The target is a lipoprotein, or possibly one domain of it. The binding site is a helix and the adjoining β-strands, where hydrophobic side chains lie among arginines and acidic residues.

Target sequence: MKHRYAMLLVLLLMTGCATSPQAPEPRELAMAAPPEQTLREVVGLLMEEGYVIRRADADQGRVEAVLARWPGYRVEVMVTPEGQGSRTSLTATRSGRPLPPHTLDPLLAELQRRVGLAPR

The starting design is a 91-residue minibinder: MRRRRLARDVDIELMRRDGRTVIRLEFEDDRGGREVVEEEAAPRSSSEAAEIAIRFLRRAIREVDDPEAKRRLRSFLRFLYLAFPEARRRQ

Modelled complex:
Amino acid sequence: MKHRYAMLLVLLLMTGCATSPQAPEPRELAMAAPPEQTLREVVGLLMEEGYVIRRADADQGRVEAVLARWPGYRVEVMVTPEGQGSRTSLTATRSGRPLPPHTLDPLLAELQRRVGLAPR
Amino acid sequence: MRRRRLARDVDIELMRRDGRTVIRLEFEDDRGGREVVEEEAAPRSSSEAAEIAIRFLRRAIREVDDPEAKRRLRSFLRFLYLAFPEARRRQ
Repeated sequence: MKHRYAMLLVLLLMTGCATSPQAPEPRELAMAAPPEQTLREVVGLLMEEGYVIRRADADQGRVEAVLARWPGYRVEVMVTPEGQGSRTSLTATRSGRPLPPHTLDPLLAELQRRVGLAPR
Repeated sequence: MRRRRLARDVDIELMRRDGRTVIRLEFEDDRGGREVVEEEAAPRSSSEAAEIAIRFLRRAIREVDDPEAKRRLRSFLRFLYLAFPEARRRQ
């Protein structure tokens, strides 16, 4: 039936013959603000939401944070230059496993509100 | 802390806890041993919290002699200066 060959096709197309069923899907946003300002807003927002900032590296554009209460999300944000602004990539896990898709979309929407008009 | 062991890694934690801002440094030596240094305060604003963290990091940079640990502390310090420029003017 279609599920049998569809599953095989997906595995073959994923390259690397991965046995992993699904990798965490990064959430990406284009931001109008330059990388330094975007990093500032990322760290501030995460702290307001109860996260512990474990790493903040302006040279690498990297922020790593863990929610200090249940369910204990671990978030990694990468901010890189893109044109006059920046690109923000967010990956999130809980207990080493990917979150359901879009679980942190409210966080990303608030970040975009703070830093930017990037879609223009 | 002039005689602090060589650190192979340093983790920085910046958080809010019970209305207090906490900055915490976690040094790891090459044998997996860990040493924690922590300072907290109840600042009225994010800029004031950043000022406290900057002073703490400056002290830690002076007291750590591992170059890699110093680079990580300096990178976080530069991030704080970029993210909270008003704290830079007061330092």

All structures here are computed, and the effect of each sequence change is inferred from those models rather than measured.

The binder's first strand runs alongside target Val52 to Arg55, with a backbone hydrogen bond from binder Leu14 to target Ile53. Its second helix lies across target Glu36, Leu39, Arg40 and Val43 and reaches the turn from Ala56 to Asp59. All mutations are in the binder, and each variant is built on and compared with the best design so far.

## Variant 1: Ile12Gln

Predicted binding to the target is greatly reduced after Ile12Gln. Ile12, on the first strand, only grazes target Ile53 and Arg54, yet with glutamine the model finds no reliable pose. So light a contact hardly explains the loss; the hydrophobic side chain may instead help hold the binder's strand in shape.

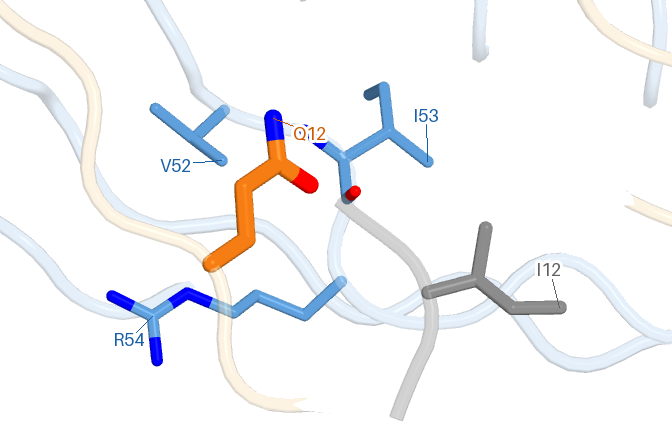
Ile12Gln laid onto the earlier pose near target Val52, Ile53 and Arg54, with the old side chain gray, the new one orange and target residues blue. The close-ups each come from a single predicted structure, whose polar contacts are dashed; the discussion ignores those that don't recur across predictions.

## Variant 2: Ile12Val

Predicted affinity with Ile12Val is about level with the best design so far. Valine keeps the faint contact with target Ile53 and Arg54, and binder Phe76 gains packing against target Arg55. A smaller hydrophobic, β-branched residue seems adequate here, but Ile12 stays.

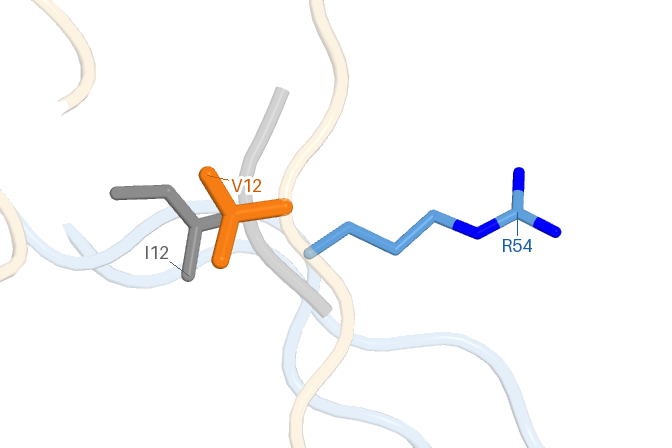
Ile12Val beside target Arg54.

## Variant 3: Phe79Leu + Ala83Arg

According to the prediction, Phe79Leu + Ala83Arg makes the binder much worse at holding the target. In the second helix, Phe79 covers target Leu39, Val43, Ala56 and Ala58, while Ala83 rests against target Arg40. The variant has no dependable pose. Leucine may underfill the hydrophobic patch, and arginine may crowd and repel target Arg40, but the two effects cannot be separated.

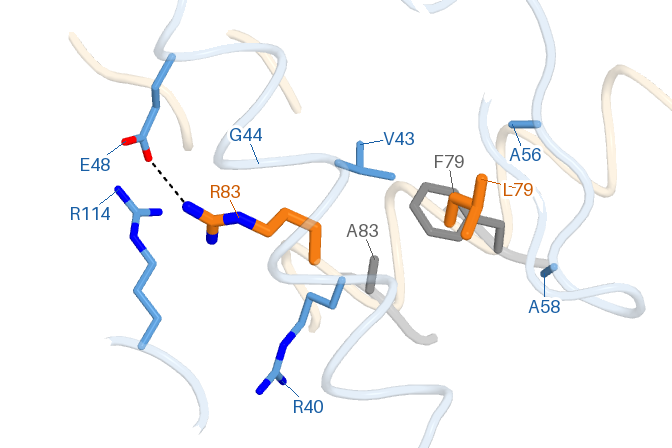
Phe79Leu + Ala83Arg with target residues including Arg40, Val43, Ala56 and Ala58.

## Variant 4: Ile12Thr

Modelled binding is reduced after Ile12Thr. The light touch on target Ile53 and Arg54 gives way to an uncertain pose. Threonine has nearly valine's shape but carries a hydroxyl, so together with glutamine it suggests that position 12 needs to be nonpolar.

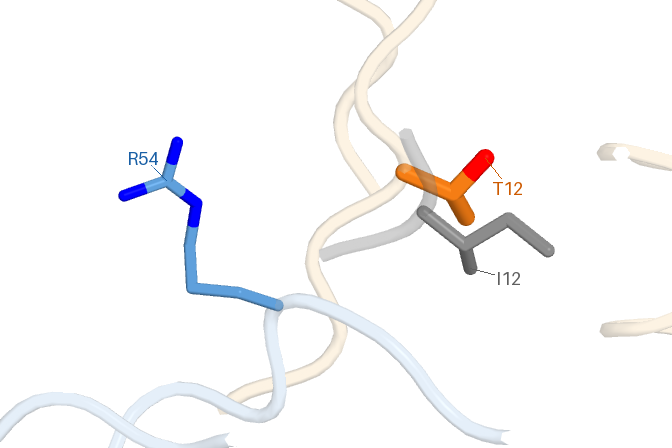
Ile12Thr beside target Arg54.

## Variant 5: Glu13Trp

With Glu13Trp, predicted affinity declines. Glu13, on the first strand, lies against target Val52 and Arg54 and forms a salt bridge with that arginine. Tryptophan removes the charge and adds bulk, either of which could explain why the binder is no longer placed reliably.

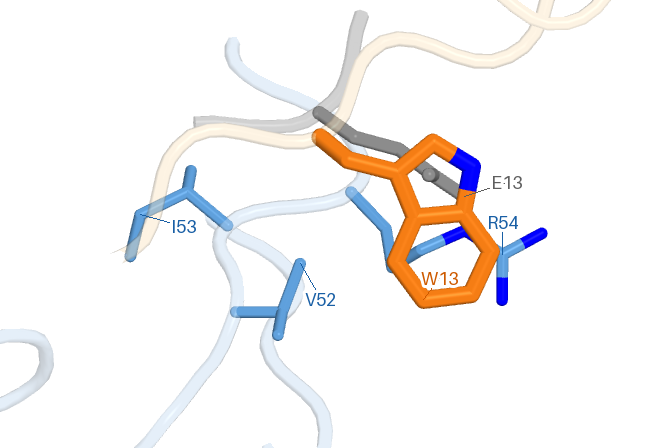
Glu13Trp with target Val52, Ile53 and Arg54.

## Variant 6: Phe79Ile

According to the prediction, Phe79Ile leaves the binder worse at holding the target. No convincing pose replaces the one in which the ring spans target Leu39, Val43, Ala56 and Ala58. Hydrophobicity alone seems insufficient: isoleucine has less reach, and its β-branch is less suited to a helix.

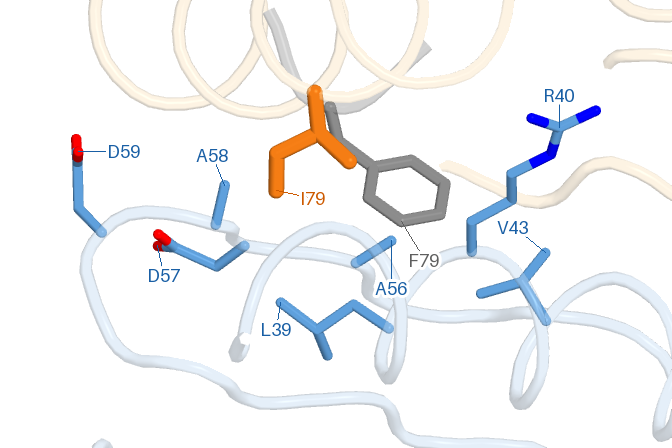
Phe79Ile laid onto the earlier pose among target residues including Leu39, Val43, Ala56 and Ala58.

## Variant 7: Glu13Ile

Binding is predicted to weaken after Glu13Ile. Isoleucine suits a strand and could in principle pack against target Val52, but it cannot pair with target Arg54, and the pose becomes uncertain. Two differently shaped hydrophobic residues now lose here, which suggests that glutamate's charge or polarity matters.

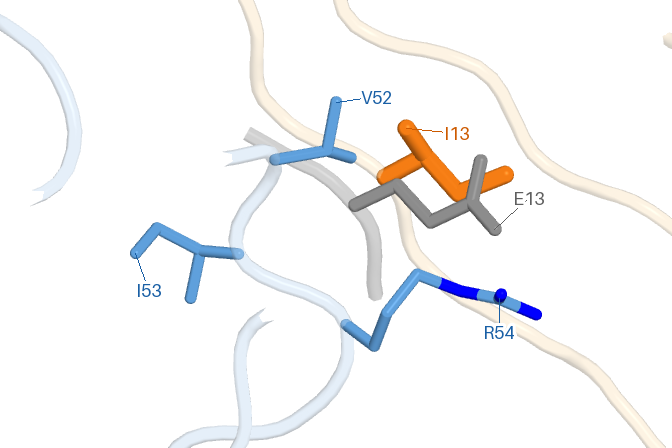
Glu13Ile with target Val52, Ile53 and Arg54.

## Variant 8: Asp11Glu

Predicted affinity with Asp11Glu shows a large improvement. On the first strand, Asp11 forms a salt bridge with target Arg55, whereas Glu11 reaches both Arg54 and Arg55. The extra methylene probably lets the same charge sit better between the arginines. Binder Glu13 gives up its contact with target Arg54 but stays against Val52. Glu11 is carried forward.

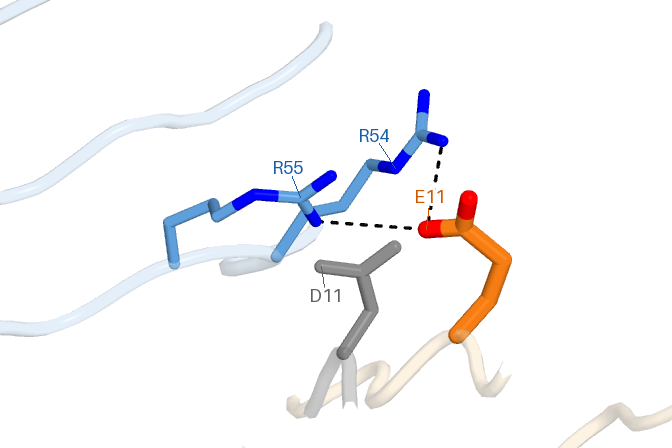
Asp11Glu with target Arg54 and Arg55.

## Variant 9: Glu13Pro

According to the prediction, Glu13Pro makes the binder far worse at holding the target. Glu13 now packs only against target Val52, yet proline leaves no trustworthy pose. Proline lacks a backbone NH and restricts the chain, so it probably distorts the strand just where binder Leu14 bonds to target Ile53.

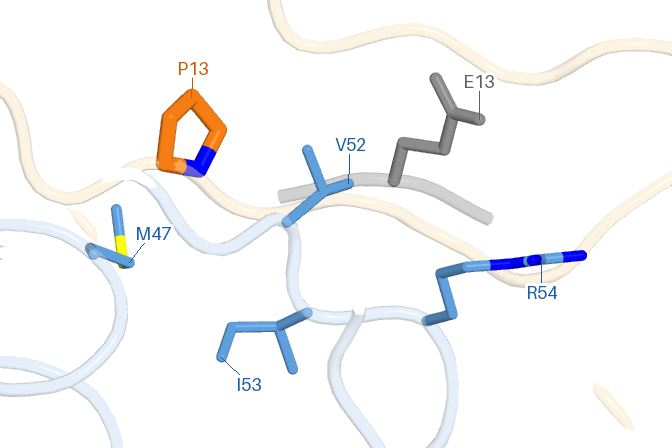
Glu13Pro laid onto the earlier pose near target Met47, Val52, Ile53 and Arg54.

## Variant 10: Pro85Tyr

Modelled binding falls sharply after Pro85Tyr. Pro85, in the loop after the second helix, only brushes target Arg40, and with tyrosine the model cannot settle on a pose. The contacts do not explain this, though the loop may depend on proline's rigidity or lack room for a large ring.

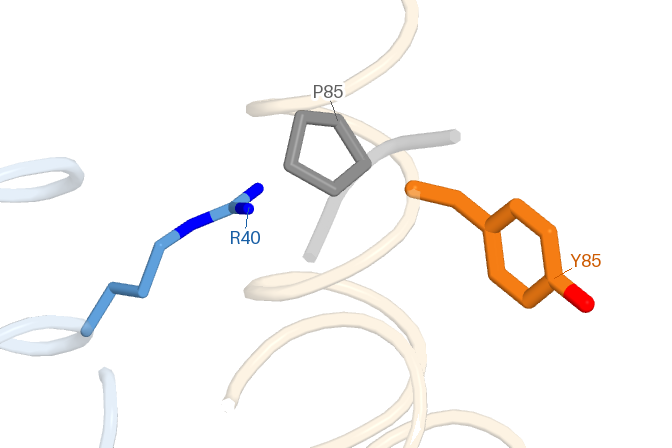
Pro85Tyr laid onto the earlier pose beside target Arg40.

## Variant 11: Leu82Tyr + Pro85Thr

Predicted affinity with Leu82Tyr + Pro85Thr shows a large decline. Leu82, in the second helix, fits against target Glu36 and Ala58, with Pro85 just reaching target Arg40. No reliable pose remains. Tyrosine may be too bulky at position 82, but losing the proline could also account for the result.

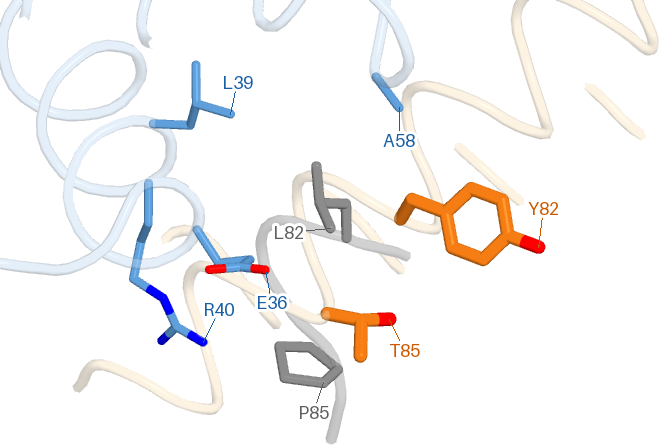
Leu82Tyr + Pro85Thr laid onto the earlier pose near target Glu36, Leu39, Arg40 and Ala58.

## Variant 12: Ser75Thr

According to the prediction, Ser75Thr makes the binder better at holding the target. Ser75, in the second helix, makes only glancing contact with target Ala56 and Asp57, while threonine packs against Asp57. The added methyl group probably fills a small gap while the hydroxyl keeps this edge polar. Thr75 is carried forward.

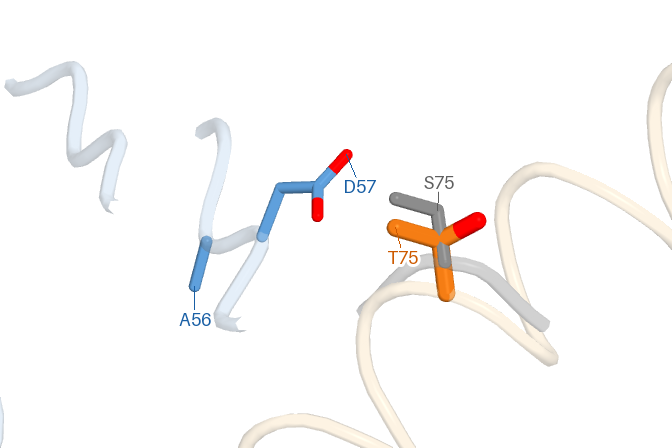
Ser75Thr with target Ala56 and Asp57.

## Variant 13: Ser46Tyr + Pro85Gln

Predicted binding is greatly reduced after Ser46Tyr + Pro85Gln. Ser46, in the first helix, hydrogen-bonds to target Arg40, which Pro85 also touches lightly. The variant's placement is uncertain. Tyrosine is probably too long to reproduce serine's bond, but the proline is replaced again, so neither mutation can be singled out.

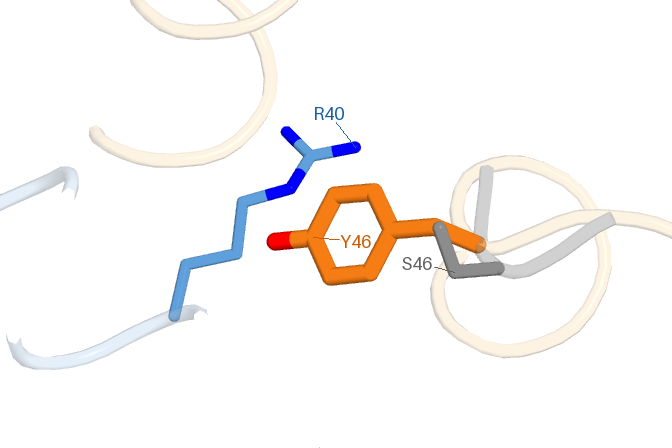
Ser46Tyr laid onto the earlier pose beside target Arg40.

## Variant 14: Met15Phe + Arg16Ala

With Met15Phe + Arg16Ala, predicted affinity improves. Both lie on the first strand and keep their partners, target Val52 for position 15 and target Met47 for position 16, while binder Arg78 loses its salt bridge to target Asp59. The contacts do not show the source of the gain. A rigid ring may cover Val52 better, or alanine may suit the nonpolar Met47 better than a charged side chain does. Both mutations are carried forward.

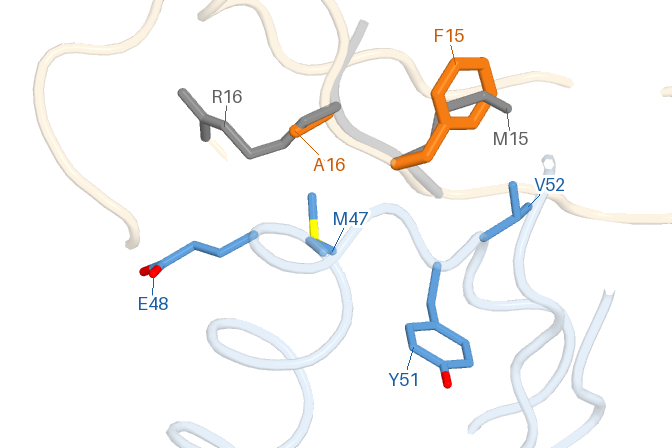
Met15Phe + Arg16Ala with target Met47, Glu48, Tyr51 and Val52.

## Variant 15: Phe76Asn

According to the prediction, Phe76Asn leaves the binder much worse at holding the target. Phe76 extends from the second helix onto target Ile53, Arg55 and Ala56. Asparagine is small and polar, and the model no longer docks the binder with confidence, plausibly because it cannot cover that stretch of strand.

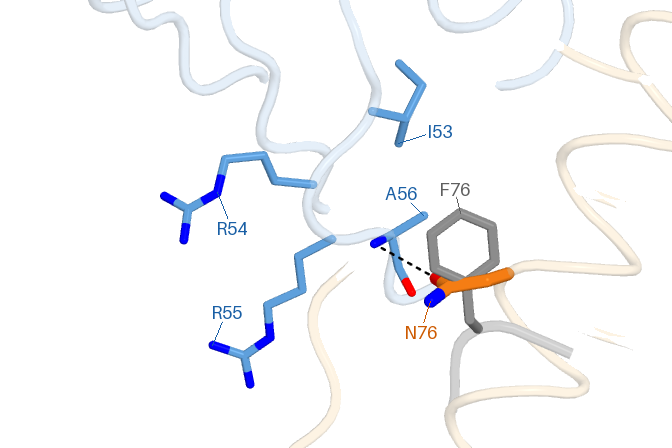
Phe76Asn with target Ile53, Arg54, Arg55 and Ala56.

## Variant 16: Glu11Pro + Glu86Val

Computed binding drops steeply after Glu11Pro + Glu86Val. In the best design so far, Glu11 forms a salt bridge with target Arg54, and Glu86, in the final loop, forms one with target Arg40. Neither replacement keeps a stable contact. Binder Arg78 regains target Asp59, and binder Arg72 no longer sits near the like-charged target Arg55, but these changes do not compensate. The lost bridges are a likely cause, in unknown proportions, and proline may also disturb the strand.

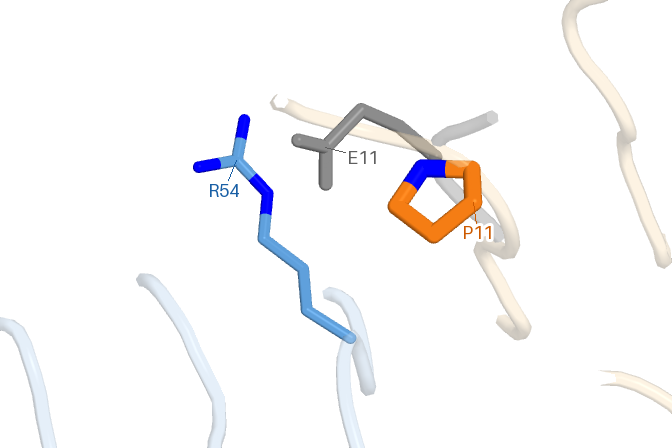
Glu11Pro beside target Arg54.

## Variant 17: Ala83Val

Predicted affinity with Ala83Val is essentially unchanged. Like alanine, valine packs against target Arg40 and keeps a backbone hydrogen bond to it, and it also reaches target Leu39. The end of the helix seems to tolerate a little more bulk without benefiting, so Ala83 stays.

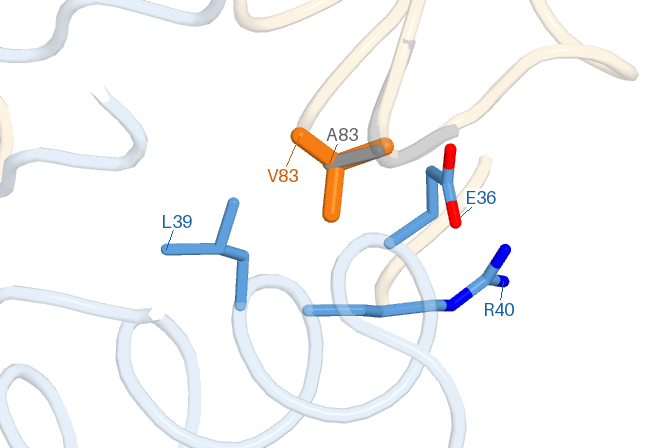
Ala83Val with target Glu36, Leu39 and Arg40.

## Variant 18: Thr21Val

According to the prediction, Thr21Val makes the binder no better or worse at holding the target. On the second strand, valine turns a marginal contact with target Met47 into packing. Binder Arg78 recovers its bridge to target Asp59, while binder Leu82 loses contact with target Glu36. These changes may cancel or may each matter little, and Thr21 stays.

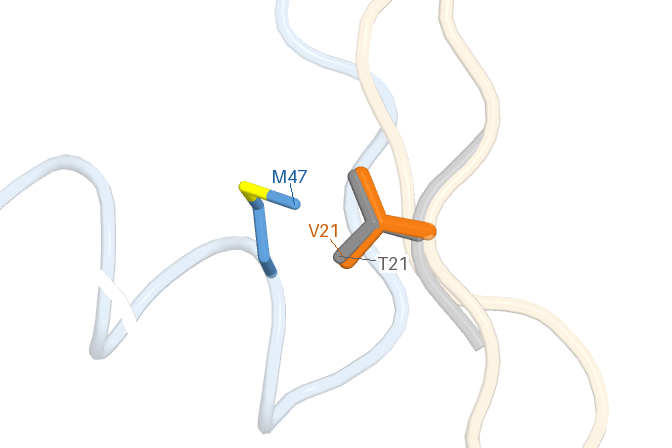
Thr21Val beside target Met47.

## Variant 19: Thr21Arg + Thr75Arg

Predicted binding is much weaker after Thr21Arg + Thr75Arg. Thr21 just reaches target Met47 and Thr75 packs against target Asp57, but with both arginines no reliable pose emerges. Although arginine could in principle pair with Asp57, the mutations add bulk and positive charge facing an arginine-rich site. Either could be responsible.

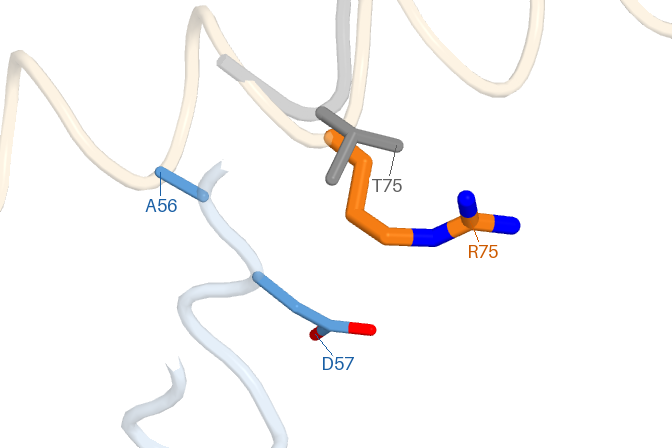
Thr75Arg with target Ala56 and Asp57.

## What the target wants

The best design overall is variant 14, which carries Asp11Glu + Met15Phe + Arg16Ala + Ser75Thr. It is predicted to bind far better than the start, with a confidently modelled interface.

Final sequence: MRRRRLARDVEIELFARDGRTVIRLEFEDDRGGREVVEEEAAPRSSSEAAEIAIRFLRRAIREVDDPEAKRRLRTFLRFLYLAFPEARRRQ

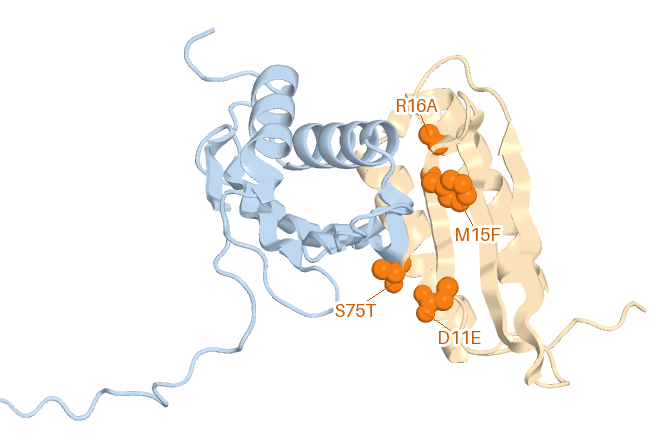
The final complex, with the target pale blue, the binder pale orange and side chains that differ from the start as orange spheres.

The predictions favor an intact first strand paired with target Ile53 through binder Leu14. Along it, they prefer glutamate at 11 to reach target Arg54, isoleucine or valine at 12, and glutamate over hydrophobic residues or proline at 13. Phe15 and Ala16, tested only together, suit target Val52 and Met47.

On the second helix, they favor Phe76 over target Ile53, Arg55 and Ala56, and Phe79 in the hydrophobic patch around target Leu39, Val43 and Ala58. Threonine suits position 75 beside target Asp57, and alanine or valine suits 83. Around target Arg40, the models support keeping binder Pro85 and, on evidence from double mutants only, Ser46, Leu82 and Glu86. The bridge to target Asp59 appears dispensable.

The predictions argue against shrinking Phe76 or Phe79, making position 12 polar, or putting proline into the first strand. Added arginines also fare poorly, though they are tested only in double mutants.